The target is a Thoeris anti-defense 2-like domain-containing protein from Selenomonadaceae.

Target sequence: MTFGDALELAKAGKILRRKGWLEGDRLICNYTNDMQPFLEVSYEDKEPIPYFAGNPDLFASDWEVVNAV

Starting antibody Fv, numbered sequentially along each chain: VH: QVELVQSGAEVKKPGESLKISCKGSGYSSGRHVDGWVRQAPGKGLEWMGEILQSLDYTEYSPSFQGQVTISADKSISTAYLQWSSLKASDTAMYYCARREPLGIYLDYWGQGTLVTVSS VL: DIALTQPASVSGSPGQSITISCTGTSSDVFSKNFVSWYQQHPGKAPKLMIYEVSKRPSGVSNRFSGSKSGNTASLTISGLQAEDEADYYCSSYVQYSSRFVFGGGTKLTVL

Here is the predicted structure of the unmutated complex.
Amino acid sequence: MTFGDALELAKAGKILRRKGWLEGDRLICNYTNDMQPFLEVSYEDKEPIPYFAGNPDLFASDWEVVNAV
Amino acid sequence: QVELVQSGAEVKKPGESLKISCKGSGYSSGRHVDGWVRQAPGKGLEWMGEILQSLDYTEYSPSFQGQVTISADKSISTAYLQWSSLKASDTAMYYCARREPLGIYLDYWGQGTLVTVSS
Amino acid sequence: DIALTQPASVSGSPGQSITISCTGTSSDVFSKNFVSWYQQHPGKAPKLMIYEVSKRPSGVSNRFSGSKSGNTASLTISGLQAEDEADYYCSSYVQYSSRFVFGGGTKLTVL
Repeated sequence: MTFGDALELAKAGKILRRKGWLEGDRLICNYTNDMQPFLEVSYEDKEPIPYFAGNPDLFASDWEVVNAV
Repeated sequence: QVELVQSGAEVKKPGESLKISCKGSGYSSGRHVDGWVRQAPGKGLEWMGEILQSLDYTEYSPSFQGQVTISADKSISTAYLQWSSLKASDTAMYYCARREPLGIYLDYWGQGTLVTVSS
Repeated sequence: DIALTQPASVSGSPGQSITISCTGTSSDVFSKNFVSWYQQHPGKAPKLMIYEVSKRPSGVSNRFSGSKSGNTASLTISGLQAEDEADYYCSSYVQYSSRFVFGGGTKLTVL
């Protein structure tokens, strides 16, 4: 899916990745203490960091939902 | 002003199929998430799953995966809950609930559809 | 094994305050602030009373308040009134399991 579709799913509480990412890598929508939405990325279950989309990600079409276990 | 109107009560026999509907109207741009909630007689609320209509993306609770089908027709703002073969244990009230994607709470509820499955 | 545990019933007299607890079975249940509370009168659809732990929708009385501490969420109703007699459900969206979970419900009786 496109980044735009992936962003819509992330806002809805779903977990996203690109097919080219490592299997443990995830993009989620998180919230600040005052409930402002932002995107964050985690690598191999490590502490999440803020996500800053570059053009390779913005124009990618290989976004997919990570199935929850 | 979101308004959810569900299809009418159903009386069915075990083994029959059923498709119930939830039609929304109001303010939203069609990026809604429509969920289904079951309430067995005298029991609590159970979240069954949801659909993001804009992307036709469905999520199921593990308890209902493979038991029901959730679908939508976004052209008429309608979500559906469907059984291929009803059981007596499917007797319950079924609510639809609509939310915005960033609204991670169930703010709009339909009136409910009572499904009775008896021999 | 993701679940929310509520007391089966609580009671209070008119004008009193009561609190309904909601405890998750694991630390992941309340790791996000996706906690909501629903009121259900007999034969009626549930109504959203509290969202995002402590926020009230428009039209909900400020007698209803919510909080969270650790793995327990709480709904407090102050100035208890007869019309508050209903079933109350807590809910959480468990993001890493991509699902909503409801508590078993609490029957509030106003004596």

The structures and outcomes here are computed predictions, and none comes from a binding experiment.

## Mutant 1: VL Ser98

Changing VL Ser98 to Leu leaves predicted affinity about level with the starting design, which remains the reference. The serine, in CDR-L3, only grazes the target, whereas leucine rests against target Lys14, Ile15, Asn67 and Ala68. However, the salt bridge from VH Glu59 to target Lys14 disappears, which may offset the added packing.

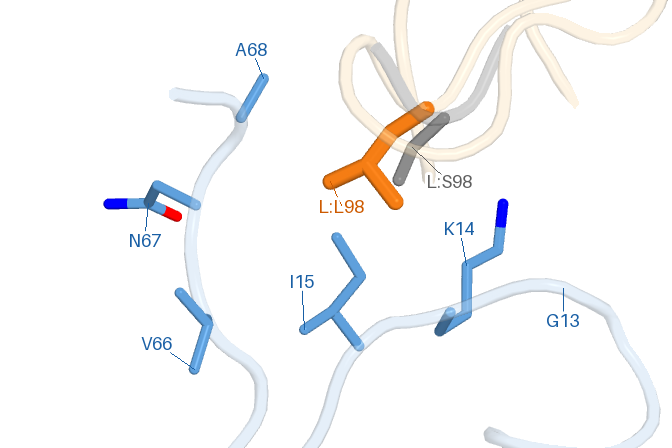
VL Ser98 (gray) to Leu (orange), with target residues including Lys14, Ile15 and Ala68 in blue. Throughout, dashed lines are the polar contacts of just the one model drawn; the text counts only contacts that most of the models share.

## Mutant 2: VH Leu102 and VL Gln95

VH Leu102 to Glu with VL Gln95 to Ile has little effect on predicted affinity. Glutamate trades contact with target Pro37 for a salt bridge to target Lys11. Isoleucine still meets target Ile28 but cannot make glutamine's hydrogen bond to the target Cys29 backbone. Gains and losses may cancel.

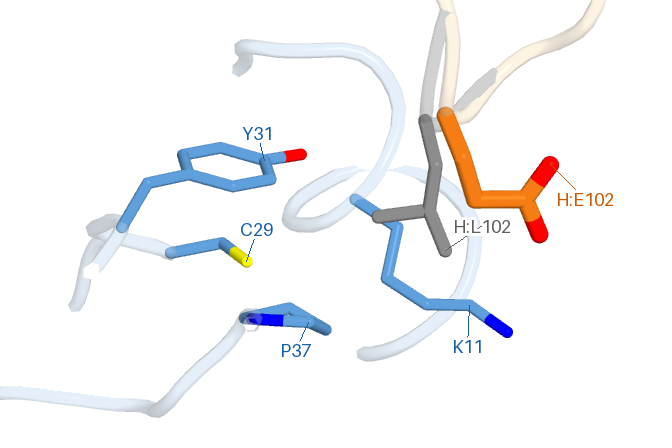
VH Leu102 to Glu, with target Lys11, Tyr31 and Pro37.

## Mutant 3: VH Pro101

With VH Pro101 to Arg, predicted affinity is lower. This CDR-H3 proline lies against Lys11 and Ala12 on a target helix. Arginine adds a salt bridge to target Glu8 but brings its positive charge near target Lys11, and that repulsion may outweigh the gain.

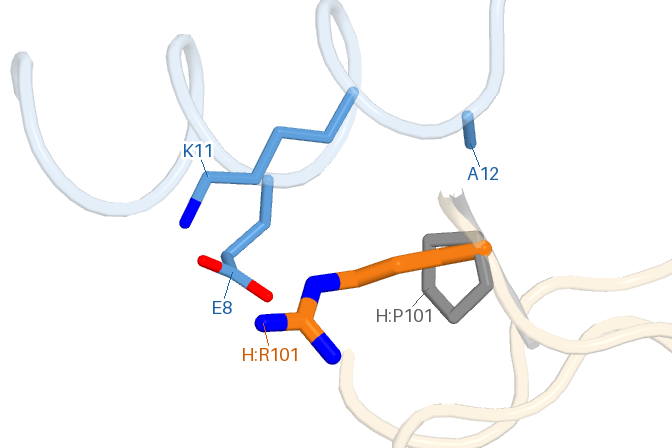
VH Pro101 to Arg, with target Glu8, Lys11 and Ala12.

## Mutant 4: VH Arg99 and VL Tyr96

VH Arg99 to Leu plus VL Tyr96 to Phe gives lower predicted affinity. In the reference, the arginine hydrogen-bonds to the target Ala12 backbone and the tyrosine contacts target Ile28. Leucine's side chain cannot make that bond, but the mutant is not placed reliably on the target, so the cause is uncertain.

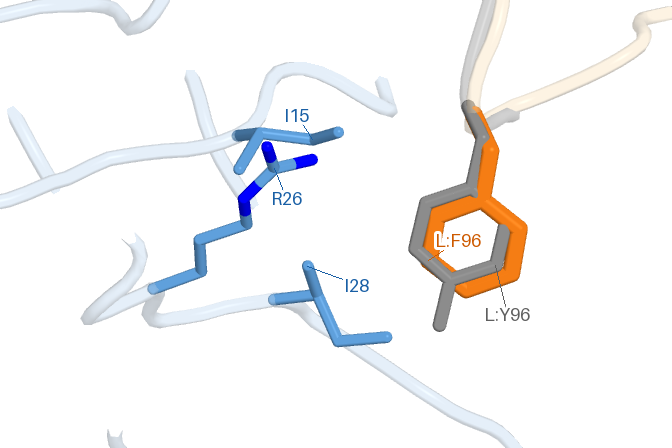
VL Tyr96 to Phe, with target Ile15, Arg26 and Ile28.

## Mutant 5: VH Arg99 and VL Ser98

When VH Arg99 to Lys accompanies VL Ser98 to Arg, predicted affinity is lower. The shorter lysine might miss the target Ala12 backbone, or the new arginine might repel target Lys14. Without a dependable model of this complex, both ideas are conjecture.

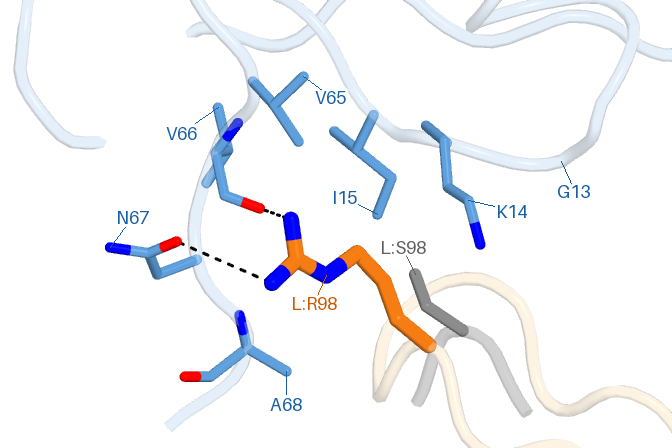
VL Ser98 to Arg, with target Gly13, Lys14 and Ala68.

## Mutant 6: VH Ile104

VH Ile104 to Arg yields higher predicted affinity and becomes the reference. Isoleucine only skims the target, while arginine hydrogen-bonds to the target Lys11 backbone and lies against target Tyr31. Its reach and hydrogen-bond donors probably suit the carbonyls exposed where the helix ends. Nearby, the VH Leu102 backbone gains a bond to target Tyr31, and VL Gln95 switches its bond from target Cys29 to Gly13.

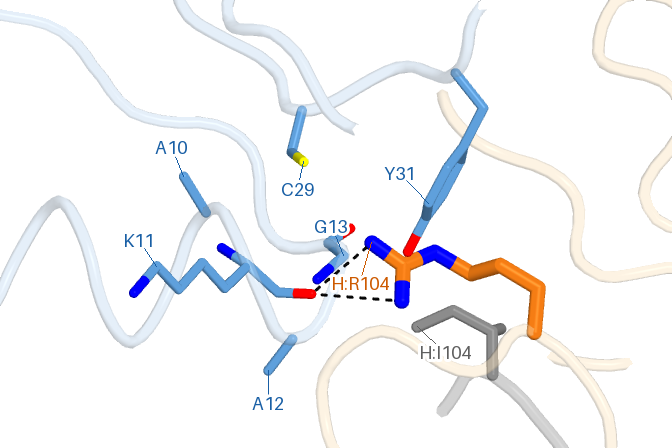
VH Ile104 to Arg, with target Lys11, Ala12 and Tyr31.

## Mutant 7: VL Asp28

After VL Asp28 to Tyr, predicted affinity is essentially unchanged. Neither residue makes lasting contact with the target from this CDR-L1 position. A salt bridge between VL Lys32 and target Glu40 is lost at no apparent cost.

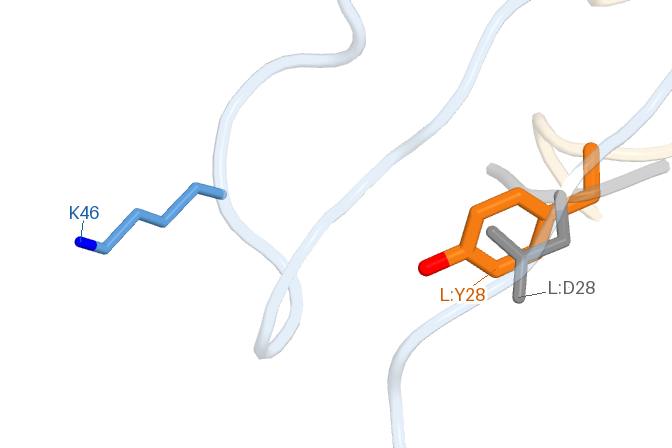
VL Asp28 to Tyr, with target Lys46.

## Mutant 8: VH Glu50 and VL Tyr96

Combining VH Glu50 to Leu with VL Tyr96 to Met makes predicted affinity much lower. The changes remove the glutamate's salt bridge to target Lys14 and the tyrosine that contacts target Ile28 and hydrogen-bonds to target Ser42. Losing the charge pair is a plausible cause, but neither change is isolated and the mutant's binding geometry is uncertain.

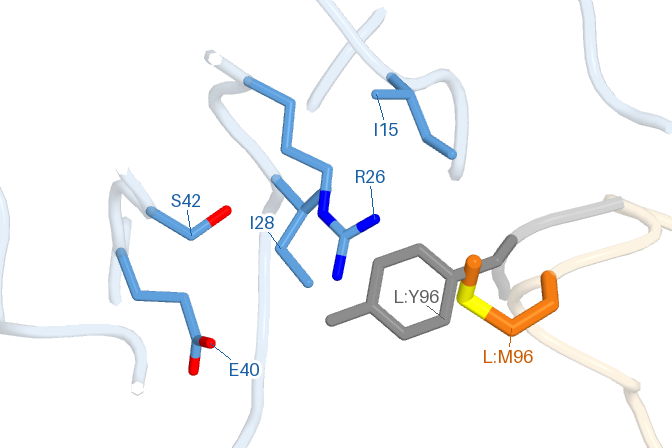
VL Tyr96 to Met, with target Ile28 and Ser42.

## Mutant 9: VH Leu55 and Arg99

For VH Leu55 to Met with VH Arg99 to Tyr, predicted affinity is lower. Methionine preserves contact with target Asp5 and Leu9, and tyrosine keeps the bond to the target Ala12 backbone. The cost may be indirect, since VH Leu102 gives up its interactions with target Lys11, Tyr31 and Pro37 and meets target Met35 instead.

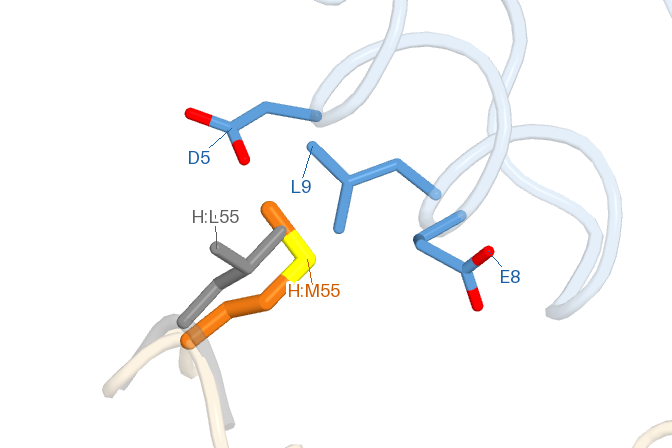
VH Leu55 to Met, with target Asp5, Glu8 and Leu9.

## Mutant 10: VH Pro101 and VL Lys32

VH Pro101 to Leu with VL Lys32 to Gly roughly matches the reference in predicted affinity and is not kept. Proline contacts target Ala12, while leucine also covers target Glu8 and Lys11. Glycine forfeits lysine's contacts with target Asn30 and Glu40 and may loosen its loop, possibly masking a gain.

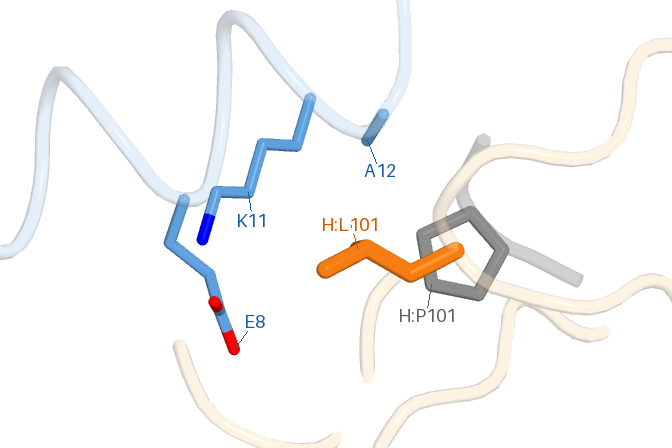
VH Pro101 to Leu, with target Glu8, Lys11 and Ala12.

## Mutant 11: VH Pro101 and VL Ser97

When VH Pro101 to Leu is paired with VL Ser97 to Ala, predicted affinity is higher, and both changes enter the reference. Leucine again spans target Glu8, Lys11 and Ala12, and alanine, like serine, only brushes target Ala68. VH Leu55 gains contact with target Glu8, and the VL Ser98 backbone bonds to target Lys14, though VL Tyr96 leaves target Ile28. Fuller coverage of the helix may help, but neither change is tested alone.

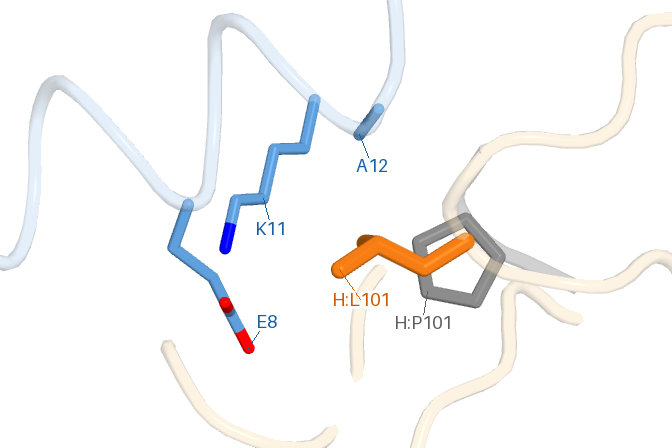
VH Pro101 to Leu, beside target Glu8, Lys11 and Ala12.

## Mutant 12: VL Tyr93

VL Tyr93 to Phe hardly moves predicted affinity. The ring still sits against target Gly13 but loses the hydroxyl's bond to that residue's backbone. VL Ser98 now bonds there, which may compensate.

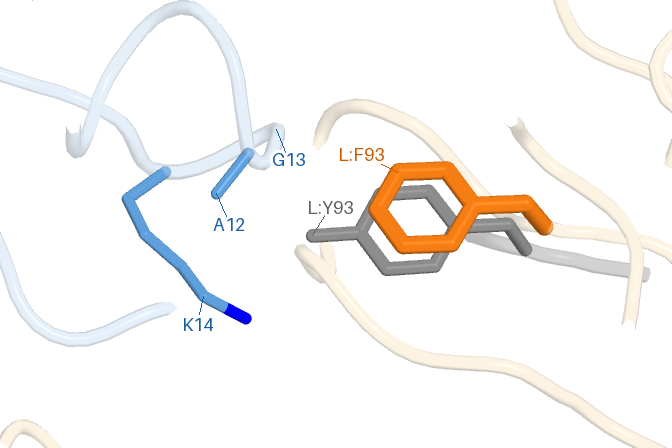
VL Tyr93 to Phe, with target Ala12, Gly13 and Lys14.

## Mutant 13: VH Arg104 and VL Ser98

VH Arg104 to Asp together with VL Ser98 to Glu results in lower predicted affinity. Aspartate loses arginine's bond to the target Lys11 backbone and scarcely reaches the target. Glutamate adds packing, plus bonds to the backbone of target Ile15 and Ala68. Given mutant 6, losing the arginine is the likelier cause.

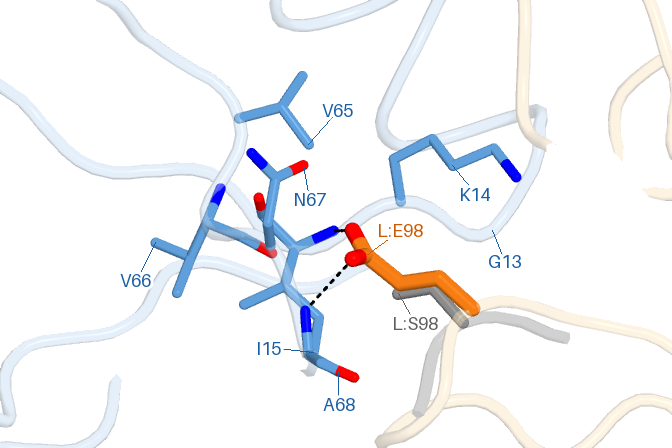
VL Ser98 to Glu, with target Lys14, Ile15 and Ala68.

## Mutant 14: VL Tyr96

With VL Tyr96 to Ser, predicted affinity holds steady. In this reference the tyrosine only grazes target Ile15 and Ala68, and serine does much the same, so the ring seems dispensable here.

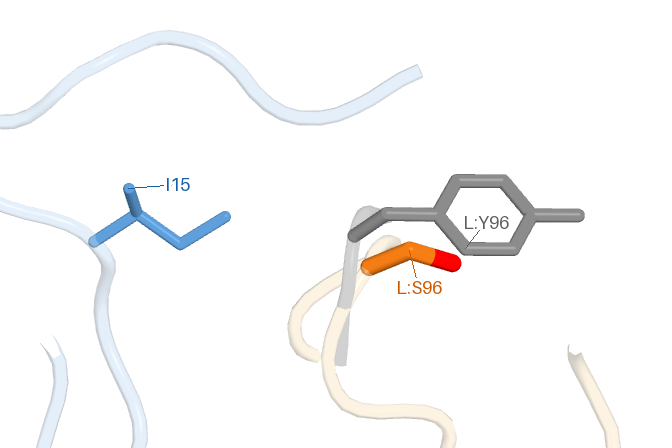
VL Tyr96 to Ser, with target Ile15.

## Mutant 15: VH Ser28

VH Ser28 to Thr makes no appreciable difference to predicted affinity. Neither side chain engages the target consistently from CDR-H1, so the extra methyl probably has nothing to meet.

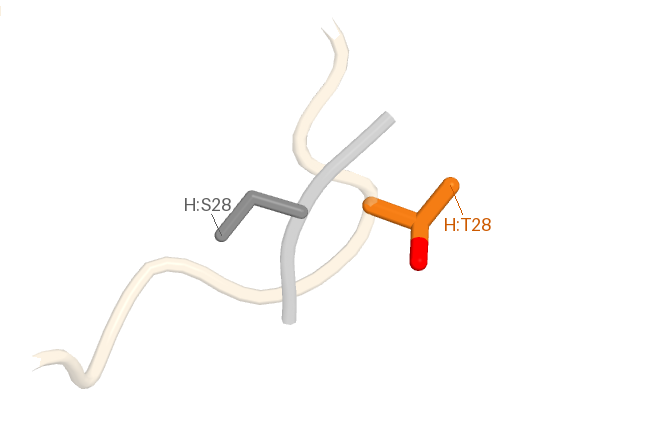
VH Ser28 to Thr, with the old binder overlaid on the new pose and no target residue close enough to draw.

## Mutant 16: VH Leu52 and Tyr57

After VH Leu52 to Phe and VH Tyr57 to Lys, predicted affinity is lower. Phenylalanine adds contact with target Leu9, while lysine keeps target Leu9 and Val65 but loses tyrosine's contact with target Lys14. Target Glu8 also loses its hydrogen bond from VH Ser54 and its packing with VH Leu55 and Leu101. Together, the changes appear to disturb how CDR-H2 fits the helix.

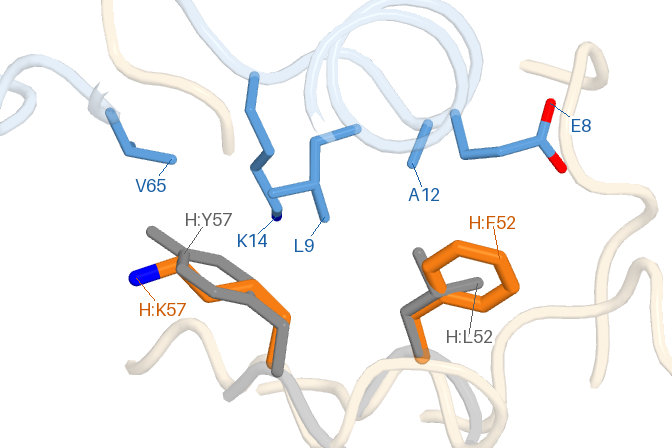
VH Leu52 to Phe and Tyr57 to Lys, with target Glu8, Leu9, Lys14 and Val65.

## Mutant 17: VH Arg31 and Gly103

VH Arg31 to Ser with VH Gly103 to Arg gives higher predicted affinity and becomes the reference. Serine gives up a salt bridge to target Glu8 but removes a positive charge near target Lys11. The new arginine only brushes target Met35, as glycine does target Tyr31. Relief of repulsion is possible, but the contacts do not clearly explain the gain.

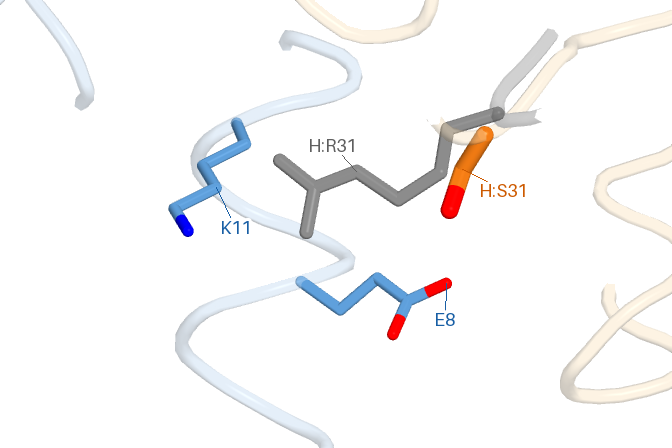
VH Arg31 to Ser, with target Glu8 and Lys11.

## The resulting design

Mutant 17 is the best overall, with much higher predicted affinity than the start. It carries VH Arg31 to Ser, Pro101 to Leu, Gly103 to Arg and Ile104 to Arg, along with VL Ser97 to Ala.

Final sequence: VH: QVELVQSGAEVKKPGESLKISCKGSGYSSGSHVDGWVRQAPGKGLEWMGEILQSLDYTEYSPSFQGQVTISADKSISTAYLQWSSLKASDTAMYYCARRELLRRYLDYWGQGTLVTVSS VL: DIALTQPASVSGSPGQSITISCTGTSSDVFSKNFVSWYQQHPGKAPKLMIYEVSKRPSGVSNRFSGSKSGNTASLTISGLQAEDEADYYCSSYVQYASRFVFGGGTKLTVL

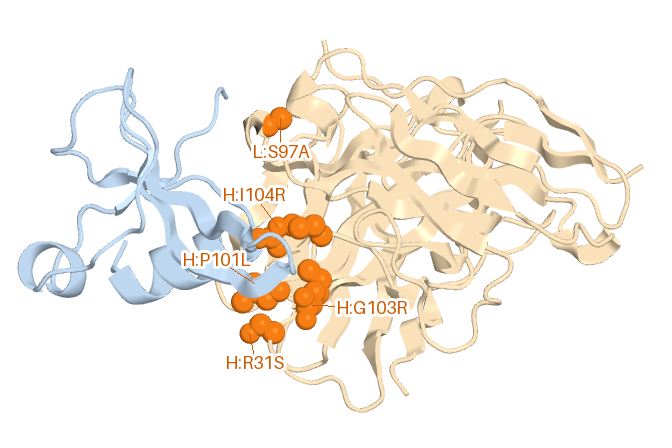
The final complex, with the target in pale blue, the binder in pale orange and the changed side chains as orange spheres.

## What this target wants

The predictions favor nonpolar side chains along the target helix from Asp5 to Ala12, supplied by VH Leu52, Leu55, Leu101 and Leu102, with VH Ser54 offering a hydroxyl to target Glu8. Around target Lys14, they favor keeping acidic VH Glu50 and Glu59 and aromatic VH Tyr57.

They also favor long hydrogen-bond donors at the end of the helix: VH Arg104 for the target Lys11 backbone and VH Arg99 for that of Ala12. VH Arg104 is the only gain traced to a single change. VL Tyr93 and Gln95 extend this bonding to target Gly13, although the tyrosine hydroxyl appears replaceable, while VL Phe34 covers target Tyr31 and Met35.

The predictions suggest avoiding positive charge beside the target Lys11 side chain, at VH 101 and possibly VH 31. Every mutant that replaces VH Glu50, Leu52, Tyr57, Arg99 or Arg104 has lower predicted affinity, though each carries a second change, so these residues are safest left in place.